How does a small antibody domain grip a surface that mixes positive charge with greasy patches? This site on a gammaproteobacterial pyridoxamine 5'-phosphate oxidase poses that problem: a lysine-rich helix lies beside strands and loops bearing hydrophobic side chains. Our binder is a nanobody. The structures and binding effects described here, however plausible, are computed rather than measured.

The target: MPKRMSISERESFLSEVQVGIVGIDEKKRSPRIVPLWYSFDPNIGITIIVKESSKKLKLLKLAMRFSICVQKATLPYKHVSVQGPIVDIRPCDDLIDLSKMVYRYMGDVAGTEYLNERSPEKSVVLVMKPEKWITADYT

The starting nanobody: EVKLVESGGGLVQPGGSLRLSCAASGSIFSFASMGWYRQTPGKQRDLVADILSQGRLIYGDSVKGRFTISRDNTKNTVYLQMNSLKPEDTAVYYCYGLDENLETYWGQGTQVTVSS

This is the structural model for those sequences.
Amino acid sequence: MPKRMSISERESFLSEVQVGIVGIDEKKRSPRIVPLWYSFDPNIGITIIVKESSKKLKLLKLAMRFSICVQKATLPYKHVSVQGPIVDIRPCDDLIDLSKMVYRYMGDVAGTEYLNERSPEKSVVLVMKPEKWITADYT
Amino acid sequence: EVKLVESGGGLVQPGGSLRLSCAASGSIFSFASMGWYRQTPGKQRDLVADILSQGRLIYGDSVKGRFTISRDNTKNTVYLQMNSLKPEDTAVYYCYGLDENLETYWGQGTQVTVSS
């Protein structure tokens, strides 16, 4: 039987650099499932960034909530699934919002190269307030 | 057939105000969001303001605090009150709508010019 994580354990796990699998409700169809970069701050929530022109954003505006699952892909396995309402939607600032996300996943050198080489493209920041948690630790 | 019709654009002095309106006609379905984008020559459309059916508001950074979006829930009509206008607000303003079937709708645009 896996153990459930404490509040500090699940927050620590979400703070690790791992890809989130985001579930977005799609009316009359199975949820859209998409891998995304995310960030987590216990005082803010879970932040994702999507392109302004994307179908993901249209679905998120319609649903106004999403789920995210983060897992450890090597033994011993762990996962955290969390869902909740979207509490903030705003234009992405490349220097503030996007750069923090890029540096989180790519580090300073590769992240700087990525930011310098990318085509400018408008994005949107969405913040979800965690409401319901499902956790497992197979340690 | 759904049409979005903008009105209220024009010429105004810096520091002035304008009120844009956009009415949806043709269909009885509602929009999940309605809003405004603007475009200057040679640039892509920028978000100005968006209002979701749940009442949440989204503003572009350059207009926050100066512009106010509102929606008449009974008429599928959205309004943009633009105060403290600056020359950099000069653009074509497009009404935008997203319906519950993920279809997007655009108006033909209305010119706003802020000039001495």
């Amino acid at each position: 039987m896996p153990k459930r994580m404490s509040i500090s354990e699940r927050e620590s796990f979400l703070s690790e650099v791992q890809v989130g699998i985001v579930g977005i409700d799609e009316k009359k169809r199975s949820p859209r499932i998409v891998p995304l970069w995310y960030s987590f701050d216990p005082n803010i929530g879970i932040t994702i960034i999507v392109k302004e022109s994307s179908k993901k954003l249209k679905l998120l505006k319609l649903a106004m909530r999403f789920s995210i699952c983060v897992q450890k892909a090597t033994l011993p396995y762990k996962h955290v699934s969390v869902q909740g309402p979207i509490v903030d939607i705003r234009p992405c600032d490349d220097l503030i919002d996007l750069s923090k996300m890029v540096y989180r996943y790519m580090g300073d050198v590769a992240g700087t190269e990525y930011l310098n080489e990318r085509s400018p493209e408008k994005s949107v920041v969405l913040v979800m307030k965690p409401e319901k948690w499902i956790t497992a630790d197979y340690t | 057939e759904v049409k979005l019709v903008e009105s209220g654009g024009g010429l105004v002095q810096p520091g002035g105000s304008l009120r844009l309106s956009c009415a949806a006609s043709g269909s009885i379905f509602s929009f999940a969001s309605m809003g405004w984008y603007r475009q200057t020559p040679g640039k892509q459309r920028d978000l100005v303001a968006d209002i979701l059916s749940q009442g949440r508001l989204i503003y572009g950074d350059s207009v926050k605090g100066r512009f106010t979006i509102s929606r008449d829930n009974t008429k599928n009509t959205v309004y943009l009150q633009m105060n403290s206008l600056k020359p950099e607000d000069t653009a074509v303003y497009y009404c935008y709508g997203l319906d519950e079937n993920l279809e997007t709708y655009w108006g033909q645009g209305t010119q706003v010019t802020v000039s001495s």

Numbering runs sequentially along each chain, not by an antibody scheme. Every substitution is in the binder, and each variant is compared with the baseline, the best design so far.

Is Q54→P deleterious to binding?

Prediction: Yes, deleterious. Q54, in CDR2, rests against the target's M64, and with proline the model finds no reliable binding arrangement. Proline is shorter and restricts the backbone, either of which could disturb this contact.

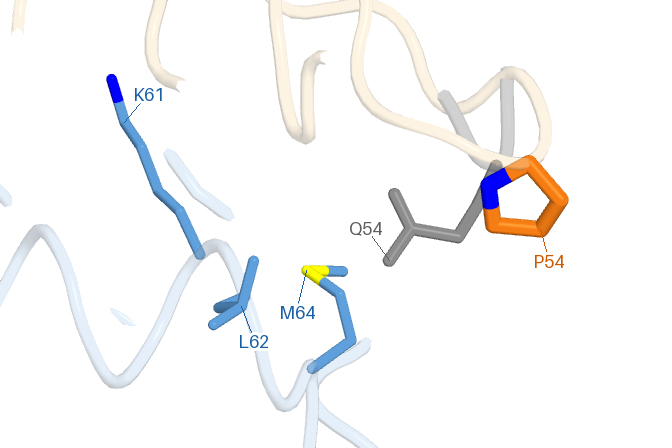
Q54→P near target K61, L62 and M64, with the old side chain gray, the new one orange and target residues blue. In every panel, a dashed line is a polar contact in that particular model; the text counts only contacts that most of the models share.

Is L98→G worth making?

Prediction: Probably not; binding is expected to fall sharply. L98, in CDR3, lies against target K58 and K61, whose long carbon stems offer hydrophobic surface. Glycine has no side chain to cover them, and no convincing complex emerges.

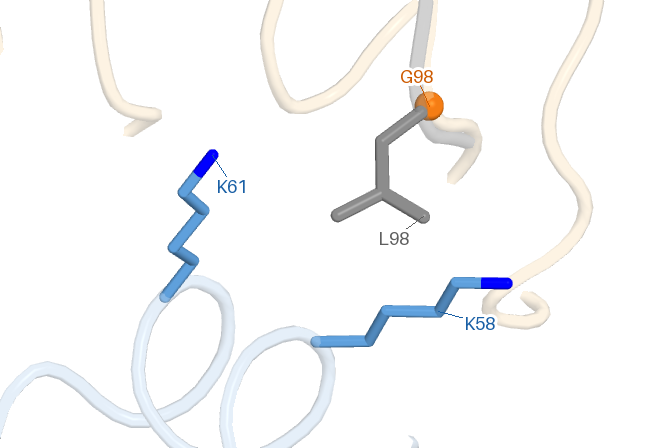
L98→G overlaid on the baseline's pose, with target K58 and K61.

What's the likely effect of R56→V + T104→W?

Prediction: Likely a large loss in binding. R56, in CDR2, touches target V87, while T104, in CDR3, only grazes target K58. One side chain shrinks and the other grows, but without a dependable model of the complex, the contacts cannot say which matters.

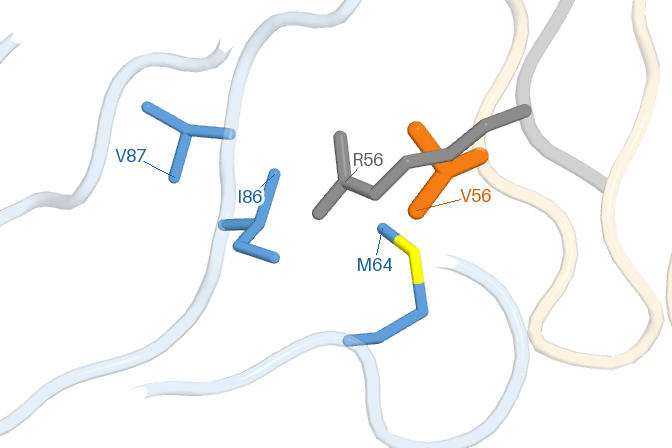
R56→V with target M64, I86 and V87.

Is complex formation favoured or disfavoured by L98→W?

Prediction: Strongly disfavoured. Tryptophan keeps the position hydrophobic, yet the binder finds no clear placement. Taken with the glycine result, this suggests that the space by target K58 and K61 suits a medium-sized side chain.

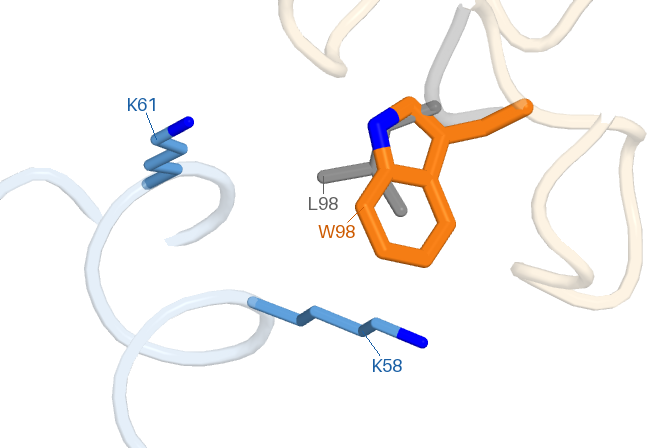
L98→W overlaid on the baseline's pose, with target K58 and K61.

Does the binder bind better with E100→P?

Prediction: No, much worse. E100, in CDR3, forms a salt bridge with target K27, and the proline variant has no trustworthy bound structure. Losing the negative charge could be responsible, as could stiffening the loop.

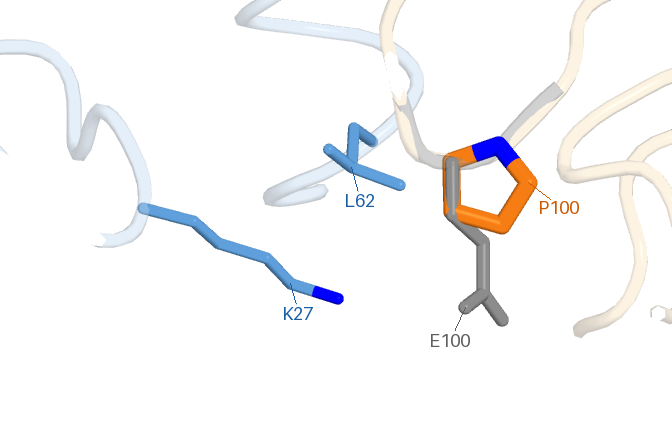
E100→P with target K27 and L62.

Is S33→T + E100→T deleterious to binding?

Prediction: Yes, severely. S33, in CDR1, only brushes target K61, and threonine at 100 cannot make the salt bridge to target K27. The complex is again poorly defined. A preference for glutamate would fit both results at 100, though S33→T may contribute.

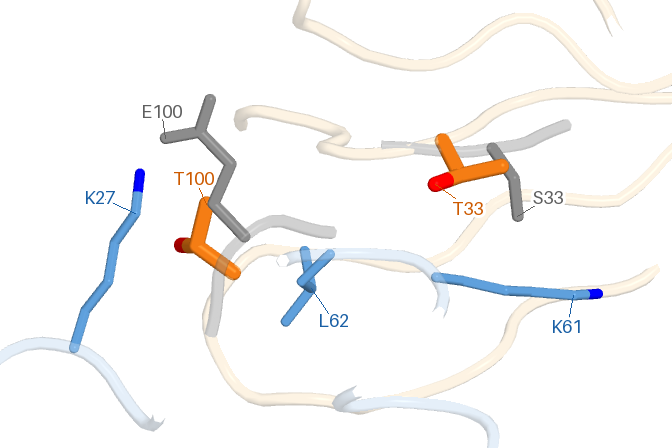
S33→T + E100→T with target K27, K61 and L62.

Is L52→F + L102→V worth trying?

Prediction: Probably not; a steep fall in binding is expected. L52, in CDR2, sits against target K61 and M64, and L102, in CDR3, against target K55, K58 and L59. Both replacements are hydrophobic, yet no reliable complex results, so shape probably matters at one or both positions.

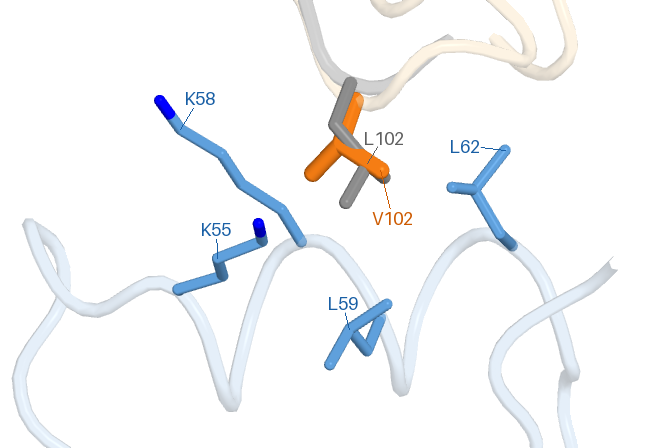
L102→V with target K55, K58, L59 and L62.

What's the likely effect of R56→I + L102→N?

Prediction: Likely a large loss, with no settled binding arrangement. Isoleucine changes the contact with target V87, while asparagine puts a polar amide where leucine covered target L59 and two lysines. The latter looks a poor chemical match, but neither substitution is tested alone.

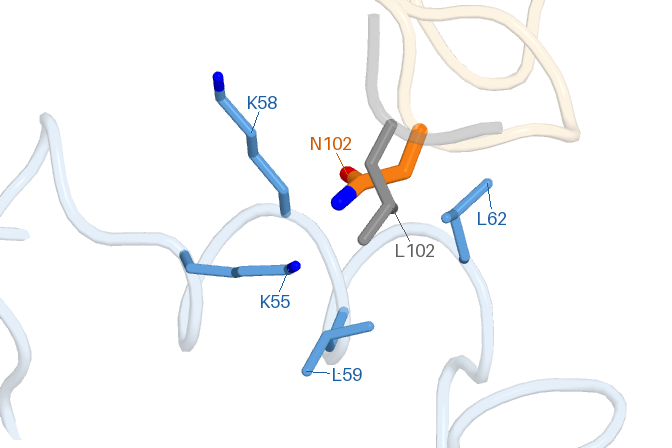
L102→N with target K55, K58, L59 and L62.

Is complex formation favoured or disfavoured by D99→S + T104→D?

Prediction: Favoured. Where T104 hardly reached target K58, D104 forms a salt bridge with it. Nearby in CDR3, D99 only skimmed target L62, and S99 makes no lasting contact. The new charge pair is the plausible explanation, although the serine may also help. Both substitutions enter the baseline.

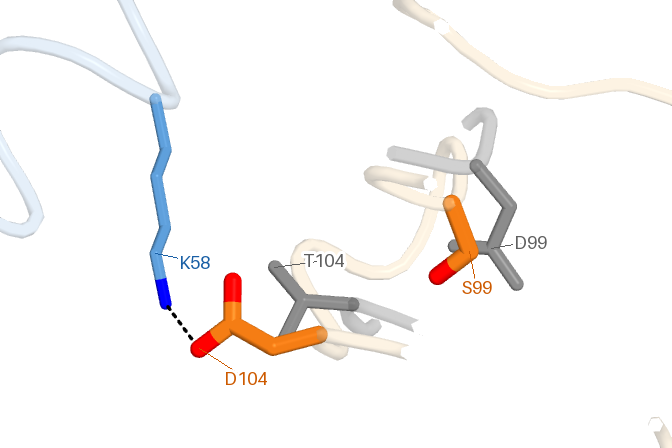
D99→S + T104→D with target K58.

Does the binder bind better with L52→Y + D104→Q?

Prediction: No, far worse, and the model cannot place it with confidence. Neutral glutamine gives up the salt bridge to target K58, while tyrosine brings a rigid ring to target K61 and M64. Both variants with an aromatic residue at 52 fare badly, but each carries a second change.

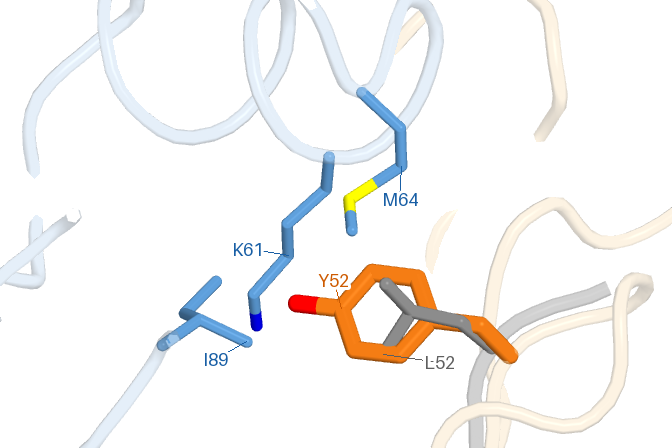
L52→Y overlaid on the baseline's pose, with target K61, M64 and I89.

Is I58→D + L98→R deleterious to binding?

Prediction: Yes, strongly. Binder I58, in CDR2, leans on target I89, an unpromising partner for aspartate. Arginine at 98 would set a positive charge beside target K58 and K61. Either mismatch could explain why no credible complex appears.

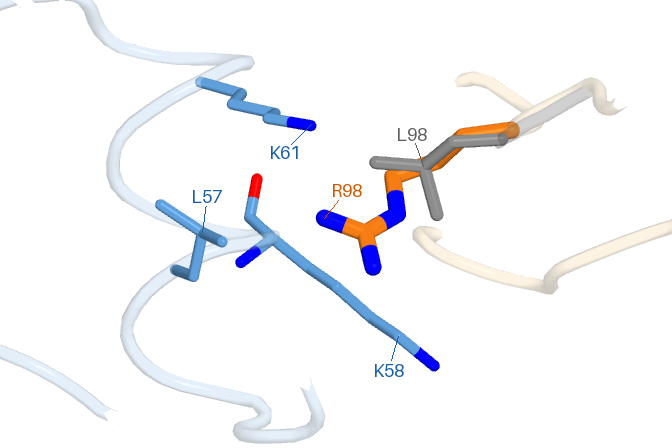
L98→R overlaid on the baseline's pose, with target L57, K58 and K61.

Is L52→M worth making?

Prediction: Probably, yes; a gain in binding is expected. Methionine keeps leucine's contacts with target K61 and M64 and also reaches target I89. Its longer, unbranched chain seems to bend into a space that may be awkward for a ring. M52 joins the baseline.

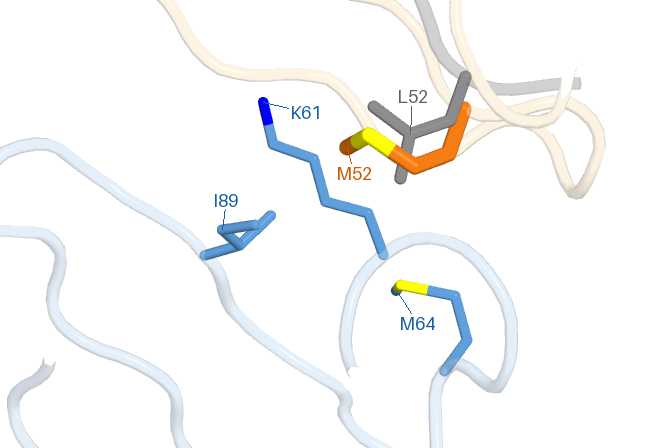
L52→M with target K61, M64 and I89.

What's the likely effect of A32→P + R56→P?

Prediction: Likely a loss. In CDR1, P32 touches target L62 just as alanine does. In the current baseline, R56 contacts target M64 and V87 and hydrogen-bonds to the V87 backbone; P56 meets target D88 and I89 instead. Binder M52 and Q54 also lose touch with target M64, and Q54 loses a hydrogen bond to the target's L62 backbone. This suggests a shift in CDR2, though neither proline is tested separately.

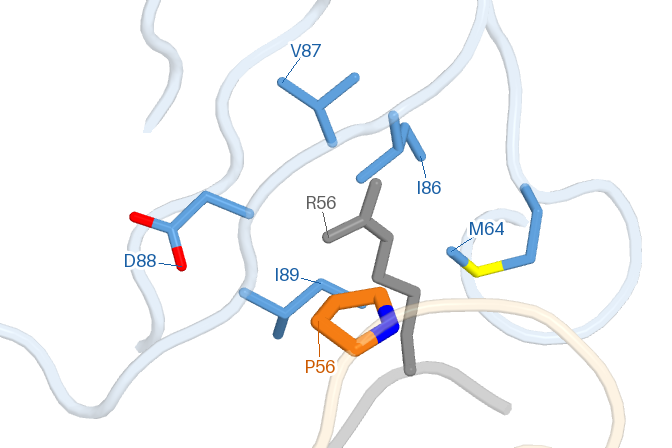
R56→P with target M64, I86, V87, D88 and I89.

Is complex formation favoured or disfavoured by S33→R + D104→K?

Prediction: Heavily disfavoured, leaving no well-defined complex. Arginine replaces a small residue at the edge of target K61, and lysine replaces the acidic partner of target K58. Both put positive charge near positive charge, so repulsion is a reasonable inference.

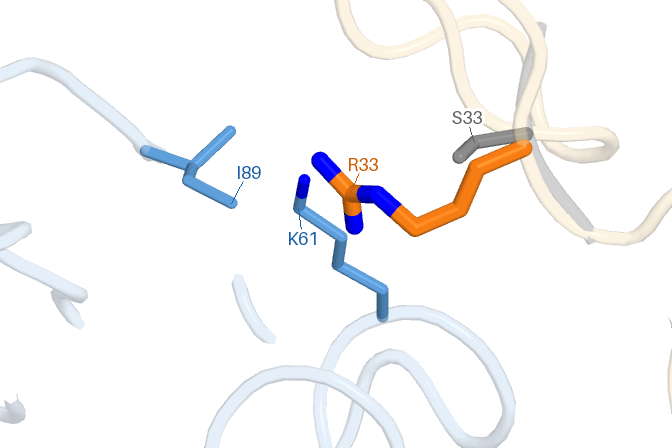
S33→R overlaid on the baseline's pose, with target K61 and I89.

Does the binder bind better with R56→I + I58→Y?

Prediction: Yes, better. I56 gives up arginine's contact and hydrogen bond with target V87, but keeps M64 and gains I89. Y58 retains the baseline's contacts with target I89, R90 and P91, and adds both packing and a hydrogen bond with target K61. Tyrosine plausibly suits this mixed surface by offering a ring and a hydroxyl together, though the gain belongs to the pair. R56→I also appeared in the poor L102→N variant, so it is evidently tolerable in at least some settings. Both substitutions are kept.

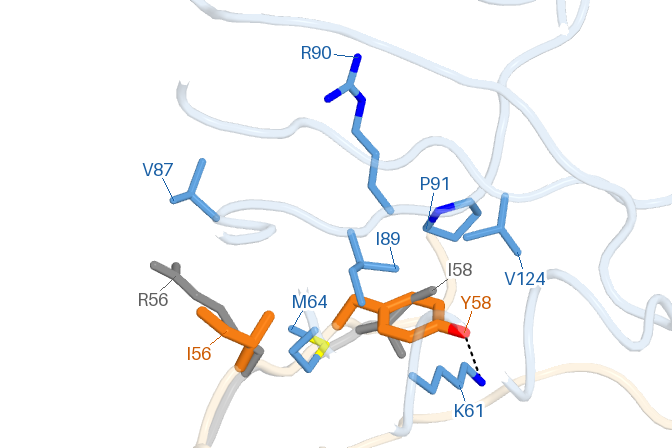
R56→I + I58→Y with target K61, M64, V87, I89, R90, P91 and V124.

The best design overall carries L52→M + R56→I + I58→Y + D99→S + T104→D. It has a confidently modelled interface and is predicted to bind far better than the starting nanobody.

Its sequence: EVKLVESGGGLVQPGGSLRLSCAASGSIFSFASMGWYRQTPGKQRDLVADIMSQGILYYGDSVKGRFTISRDNTKNTVYLQMNSLKPEDTAVYYCYGLSENLEDYWGQGTQVTVSS

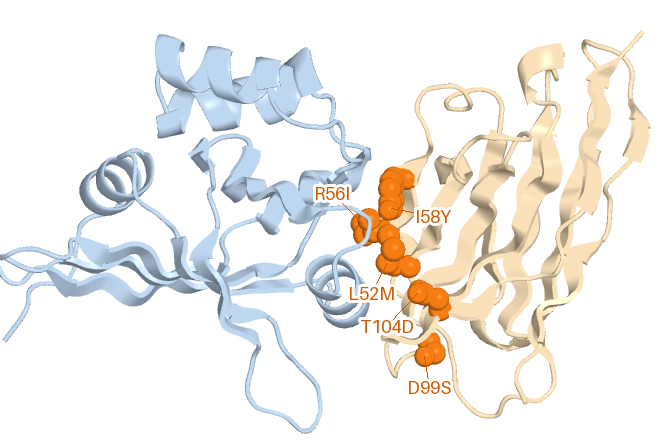
The final complex, with the target pale blue, the binder pale orange and side chains that differ from the start as orange spheres.

For this target, the predictions favour meeting lysines with both an acid and a hydrophobic neighbour. Target K58 pairs with binder D104 and is flanked by L98 and L102, the latter also covering target L59 and L62. Target K61 pairs with binder D50, hydrogen-bonds to Y58 and lies against M52 and L98. In the framework, binder D46 and R45 hold target K122 through a salt bridge and a backbone hydrogen bond, though neither is varied here.

Around target M64 and I89, the models favour flexible methionine at binder position 52, with isoleucine at 56 and tyrosine at 58 as a pair. Binder Q54 is worth keeping, as is E100, although in the final model it rests on target L62 rather than pairing with K27.

The clearest things to avoid are glycine or tryptophan at 98 and proline at 54 or 100. On the weaker evidence of paired substitutions, the predictions also argue against positive charges facing the helix lysines, aromatic rings at 52, proline at 56, aspartate at 58, and valine or asparagine at 102.